Client: My target is a pyridoxamine 5'-phosphate oxidase family protein from Bacillota: MNTHEILKVLQEDIHTVIIATTDQKGYPYTCAIDMMLLEDESLYFLTARGKAFYNRLMKQSHIALTGLKGEDTMSSVAISLQGTVKNIGHERLDEIFEKILI

The starting minibinder is: SLEKKMLRILREIAKEDGDIILFIPTPKKGAKGKKKEANATVSKVGFASKKKPTPVEAVRRNLLQDSPALAERFLKELN

A model of the two together, with the target as the first chain:
């Protein structure tokens, strides 16, 4: 599968992924995040400022994520990949809300 | 409706306290020429089925998870 196909499965079929982040000492943390939008080979998601998760992303942007797709044990797929995050603030918030509610 | 009320409250919380984060996959290293593949693993696994979240459920999880203050605000404004 190419990058676009992988991201499309994560957004359209899987939705909820587990994101692994690290603190500055290298300790790992995980949480569930719902992928909200795929645009230009980037996945978009919302989070709140001031949470430990948010602060870890701002201090160390390299993350991994895992998504699980399947309806039964014979057809299930797991996708794991690494990447970086970029905070684009809240200026496009209304635009992104309108796109996900379609 | 209840869903529309929840969405309105969640959008206000997002406006005040939320940021949009992009996830950008890392290209496969060492490839000559064009680097179109992500550094990813795809595996067959066994799982129980699960339902997809609605947009309201997704926003609620992403904003309120691990934030007692925002969760309390949301519930107060909903009721």
């Amino acid at each position: 599968m190419n990058t676009h196909e992988i991201l499309k499965v994560l957004q359209e079929d899987i939705h909820t992924v587990i994101i692994a982040t690290t603190d500055q000492k290298g300790y790992p943390y995980t949480c569930a995040i719902d992928m909200m939008l795929l645009e230009d080979e980037s996945l978009y998601f919302l989070t709140a400022r001031g949470k430990a998760f948010y602060n870890r992303l701002m201090k160390q942007s390299h993350i991994a994520l895992t998504g699980l797709k399947g309806e039964d044990t014979m057809s299930s797929v797991a996708i794991s990949l690494q990447g970086t995050v970029k905070n684009i603030g809240h200026e496009r918030l209304d635009e992104i809300f309108e796109k996900i509610l379609i | 409706s209840l869903e529309k009320k929840m969405l309105r409250i969640l959008r206000e919380i997002a406006k005040e306290d939320g940021d949009i984060i992009l996830f950008i996959p890392t290209p496969k290293k060492g490839a000559k020429g064009k680097k179109k593949e992500a550094n990813a693993t795809v595996s067959k696994v066994g799982f129980a089925s699960k339902k997809k979240p609605t947009p309201v459920e997704a926003v609620r999880r992403n904003l309120l998870q691990d934030s007692p203050a925002l969760a309390e605000r949301f519930l107060k404004e909903l009721n």

How does it sit?

Consultant: Its first strand, residues 18 to 25, pairs with target strands on both sides, around F45 and K86. A second strand runs along target S76 to S80, and two helices lie against target L46 and F97. All the structures and binding changes we discuss are predictions, not measurements.

Client: What about F23->E + A58->L + D66->Q? Binder F23 sits among target L43, I63, L65 and L81, A58 touches target D34, and D66 grazes target K51.

Consultant: That is expected to hurt badly. No reliable pose emerges. Burying a charge in that hydrophobic pocket is the likeliest cause, though it isn't isolated.

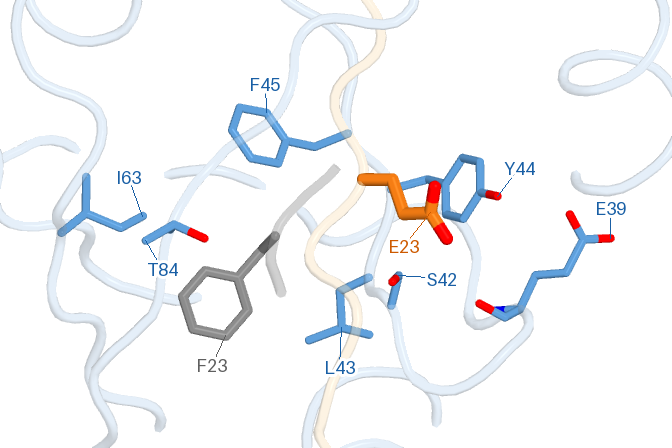
F23->E laid onto the earlier pose, with the old side chain gray, the new one orange, and target residues including L43, F45 and I63 blue. In every panel, a dashed line is a polar contact in that particular model; the discussion ignores those that don't recur across predictions.

Client: And A14->V + N39->I? A14 rests against target L46, L93 and F97, while N39 hydrogen-bonds to target Q82.

Consultant: A much weaker binder is expected, with no dependable placement. Valine may crowd a snug site, and isoleucine cannot make asparagine's side-chain hydrogen bond.

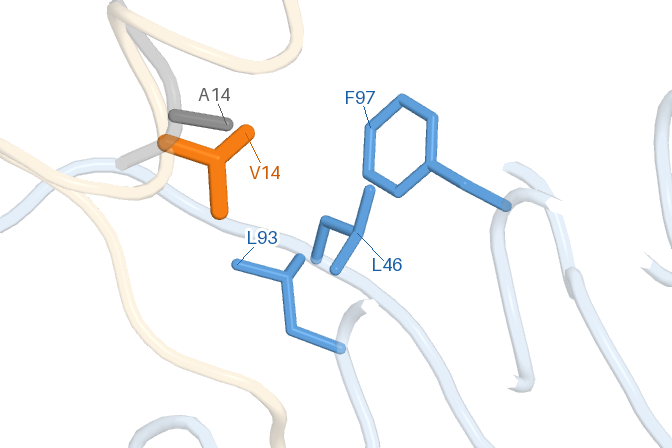
A14->V beside target L46, L93 and F97.

Client: Take R11->Y + G18->L. R11 forms a salt bridge with target D94 and touches F97; G18's backbone bonds to target R49.

Consultant: This is expected to hurt. Tyrosine hydrogen-bonds to target D94, and leucine reaches target L46, which loses contact with binder A14 and L63. The missing charge pair or crowding could be responsible.

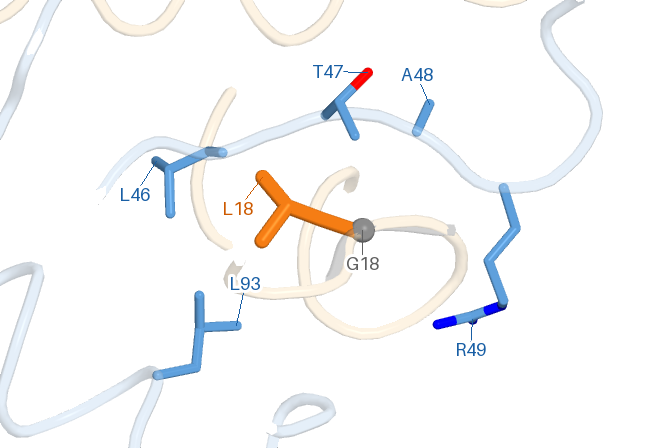
G18->L near target L46, R49 and L93.

Client: How about L22->P + Q65->E + S67->Q? L22 lies on target S42, Y44 and I88, Q65 bonds to target A32 and K51, and S67 touches that same lysine.

Consultant: It is expected to help, and becomes the parent sequence. Proline keeps the backbone bond to target K86, while Q67 adds contacts with target A48 and G50, including a hydrogen bond. That may anchor the loop, but no single change can be credited.

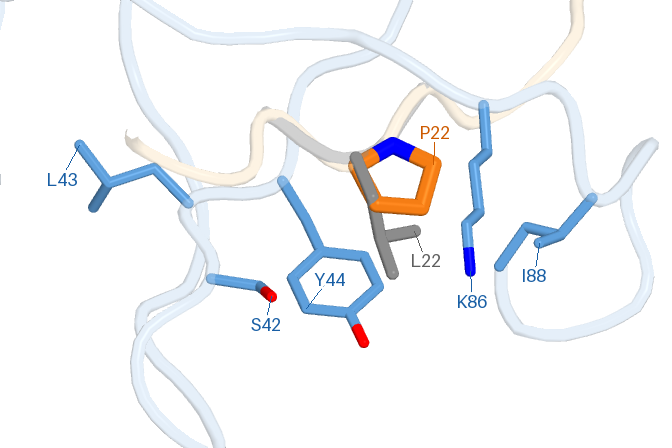
L22->P beside target Y44, K86 and I88.

Client: What of K15->W + N39->Y + G46->S? K15 touches target L93 and pairs with D94. N39 skims target S80 to Q82, and G46 skims target T73.

Consultant: The variant is expected to be a weaker binder. Tryptophan meets target H90 and L93, and Y39's backbone bonds to target Q82, perhaps too little to repay the lost salt bridge.

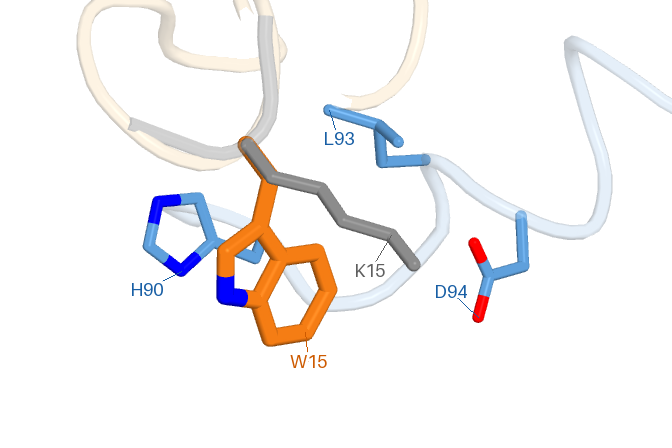
K15->W near target H90, L93 and D94.

Client: And A14->R + L70->S? A14 faces target L46, L93 and F97; L70 hardly reaches target A48.

Consultant: I expect that to hurt greatly. The pose becomes uncertain, plausibly because a long, charged side chain fits poorly against this hydrophobic patch.

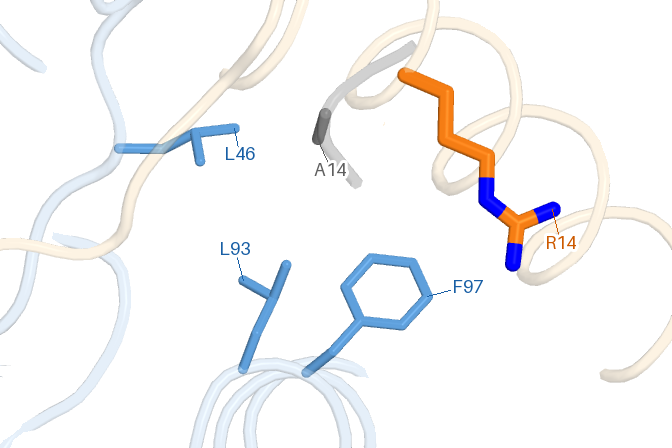
A14->R beside target L46, L93 and F97.

Client: Consider P22->L + P55->A. P22 touches target Y44, K86 and I88, and P55 touches target I100.

Consultant: Predicted binding is about the same, so the parent sequence stays. Leucine regains target S42 and alanine still reaches target I100. Proline at 22 therefore seems dispensable.

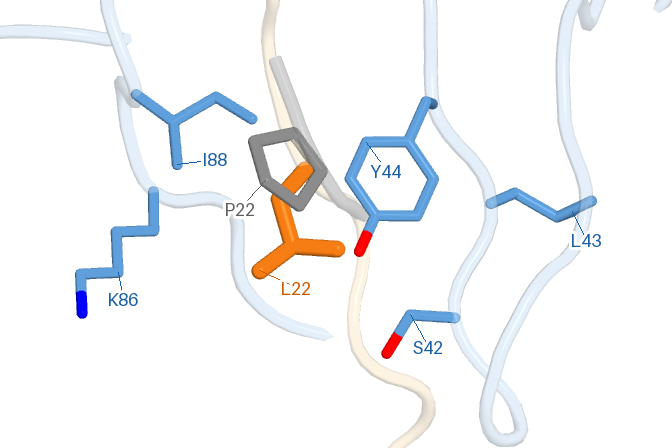
P22->L beside target S42, Y44 and I88.

Client: What about F23->I + P25->Y? F23 fills the pocket by target L43 and I63, while P25 touches target L7.

Consultant: It is expected to be a far weaker binder. The strand slips by two residues: Y25 takes the pocket, and I23 pairs with target F45. Binder A14, K15 and E16 lose contacts, suggesting that the slip disturbs the adjoining helix.

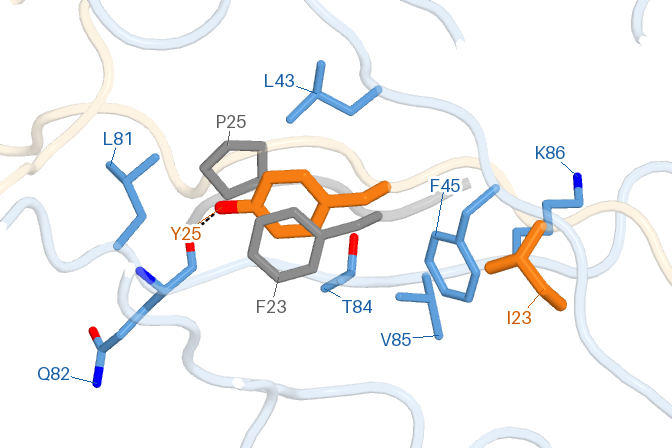
F23->I + P25->Y, with the old binder laid onto the new pose, near target L43, F45 and V85.

Client: And R11->K + R61->G? R11 forms salt bridges with target D94 and E98. R61 forms one with target D34 and lies on A32 and I33.

Consultant: Little difference is expected, and neither change is kept. Lysine preserves the bridge to target D94, while glycine merely brushes target K51. The contacts don't explain why losing binder R61 is tolerated.

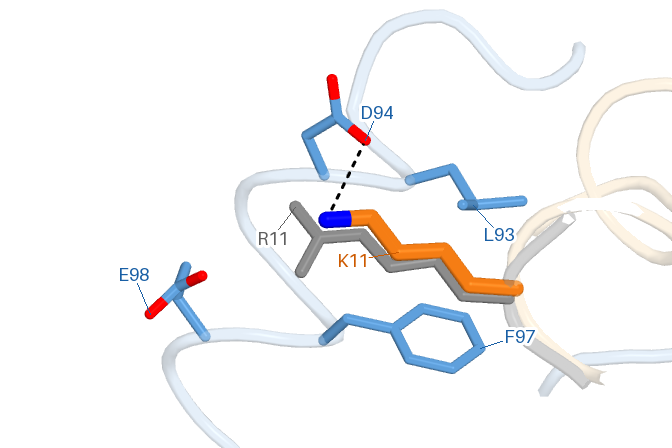
R11->K near target D94, F97 and E98.

Client: How does T26->I + G46->L fare? T26 pairs with the backbone of target Q82, and G46 grazes target T73.

Consultant: The pair is expected to hurt. Isoleucine adds packing on target Q82 to T84, and leucine stays peripheral, so the contacts offer no clear cause. The loop may need glycine's flexibility.

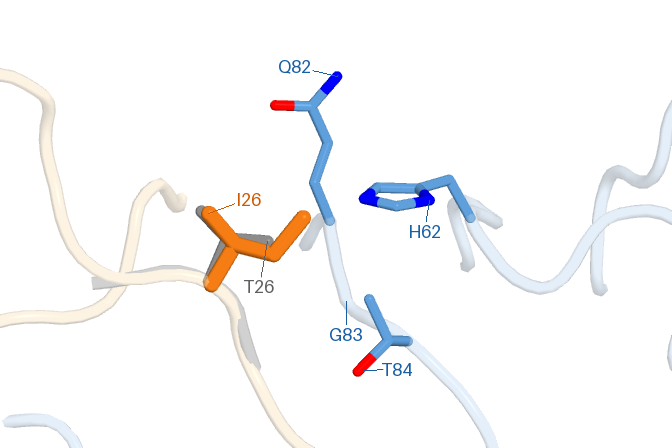
T26->I beside target Q82, G83 and T84.

Client: Take D17->N + P22->E. D17 shares a backbone bond with target R49; P22 sits on target Y44, K86 and I88.

Consultant: This is expected to be a stronger binder, and is the new parent sequence. N17 keeps the backbone bond, and E22 hydrogen-bonds to target S42 and Y44. Their hydroxyls probably suit a carboxylate, although removing the charge at binder position 17 may contribute.

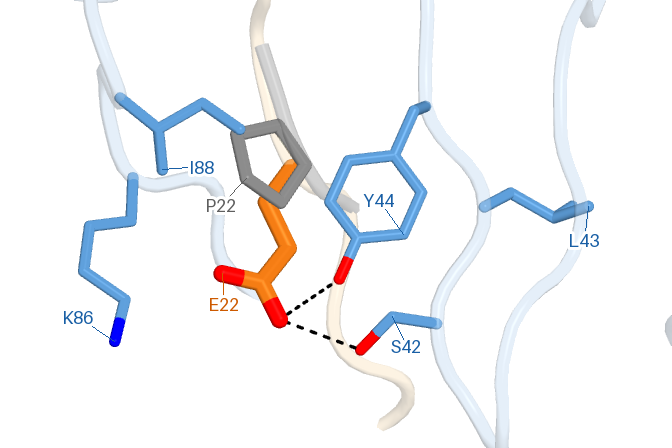
P22->E beside target S42, Y44 and K86.

Client: What of N17->Y + G46->Q? N17 has that bond to target R49, and G46 still skims target T73.

Consultant: A weaker binder is expected. Tyrosine retains the bond and glutamine just reaches target M74, which explains little. Replacing binder G46 again accompanies a setback, though never as the only change.

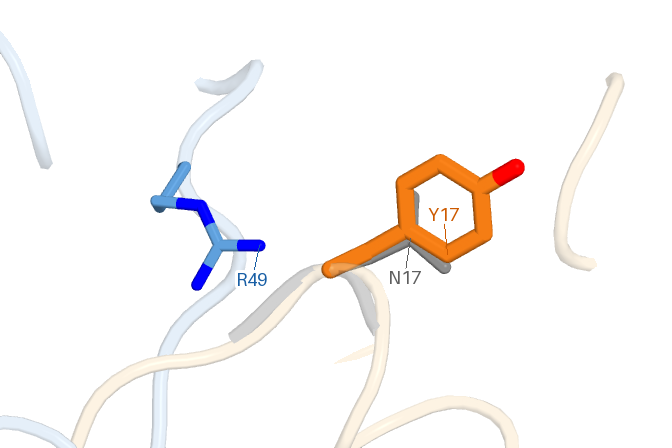
N17->Y beside target R49.

Client: And E22->L + A48->V + V59->I? E22 bonds to target S42 and Y44, binder A48 brushes target G70 and S76, and V59 touches target F97.

Consultant: Together they are expected to hurt severely. Leucine loses both hydroxyl bonds, while the other two keep similar contacts. Binder R11 and K15 also lose some contacts, so added bulk may share the blame.

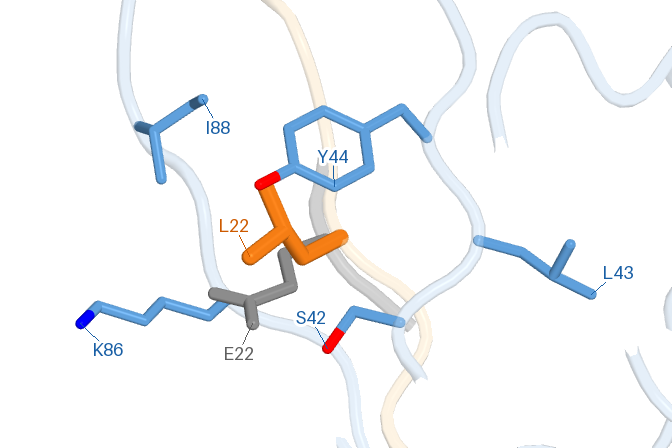
E22->L near target S42, Y44 and I88.

Client: Consider P25->D + V45->Q. P25 touches target L7 and L81. V45 pairs with target S76 and lies against V77 and A78.

Consultant: That is expected to help, and both changes enter the parent sequence. D25 makes only glancing contacts. Q45 pairs with target M74 and binder S43 with target S76, so this segment sits two residues along from where it starts out. The new alignment may fit better, but the contacts don't establish why.

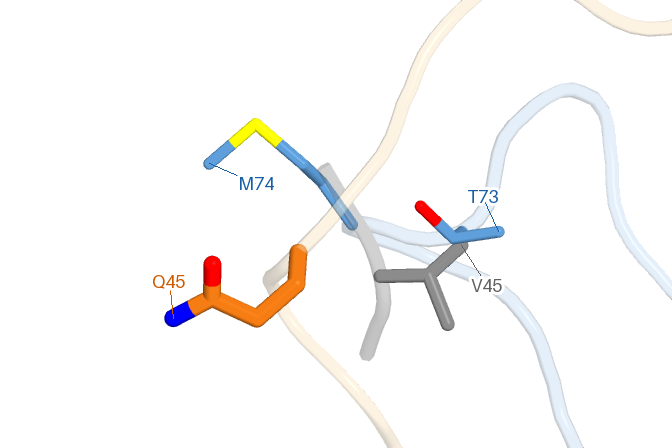
V45->Q, with the old binder laid onto the new pose, near target T73 and M74.

Client: How about E16->L + I20->A? E16's backbone bonds to target R49, and I20 nestles among target Y44, L46, I88, L93 and I96.

Consultant: It is expected to be a weaker binder. Both positions keep their backbone bonds, but alanine reaches only target I88 and L93, probably leaving the pocket underfilled.

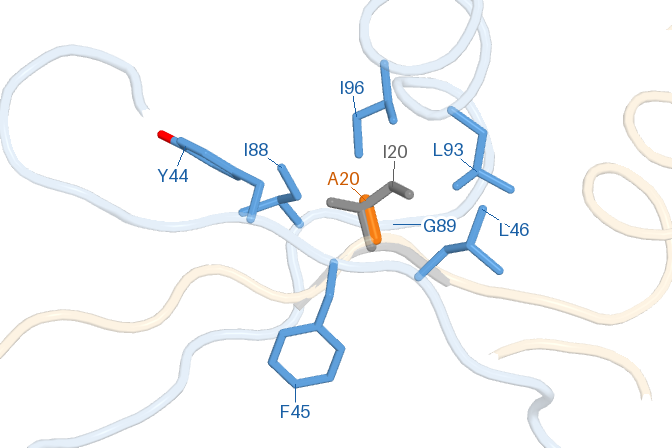
I20->A among target Y44, L46, I88, L93 and I96.

Client: And I21->V + F47->L? I21 touches target F45, T47, L57, V85 and N87; F47 grazes target D72 and T73.

Consultant: That is expected to be roughly neutral, leaving the parent sequence in place. Valine still meets target F45, L57 and V85, apparently enough, and leucine remains at the fringe.

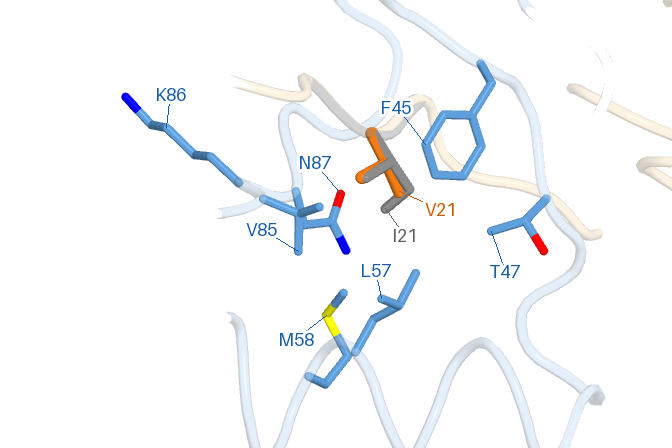
I21->V among target F45, L57 and V85.

Client: Which design comes out best overall?

Consultant: The one carrying D17->N + L22->E + P25->D + V45->Q + Q65->E + S67->Q. It has a confidently modelled interface and is expected to be a far stronger binder than the start: SLEKKMLRILREIAKENGDIIEFIDTPKKGAKGKKKEANATVSKQGFASKKKPTPVEAVRRNLLEDQPALAERFLKELN

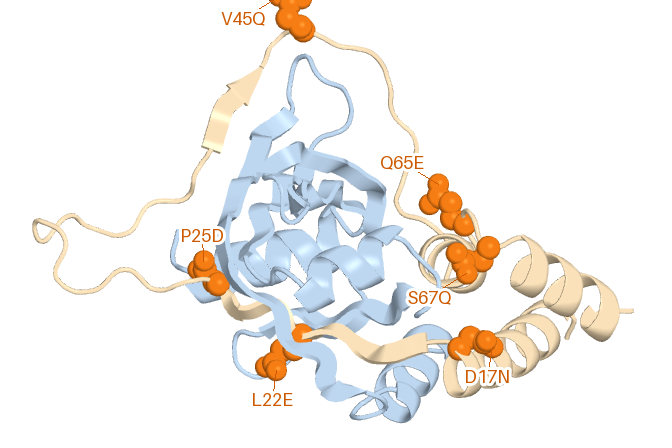
The final complex, with the target pale blue, the binder pale orange, and side chains that differ from the start as orange spheres.

Client: What does this target want from a binder?

Consultant: The predictions favor a strand paired on both edges, with a large hydrophobic side chain at binder position 20, isoleucine or valine at 21, and phenylalanine at 23. Acidic side chains suit position 19, facing target R49, and position 22, facing target S42 and Y44. On the first helix, they favor small alanine at 14 and positive charges at 11 and 15, near target D94. Polar residues at binder positions 25, 45, 65 and 67 accompany the gains.

They disfavor bulk at binder position 14, charge at 23, shrinking 20, replacing G46, and combinations that slide the first strand out of register. Every variant combines changes, so each of these preferences is an inference.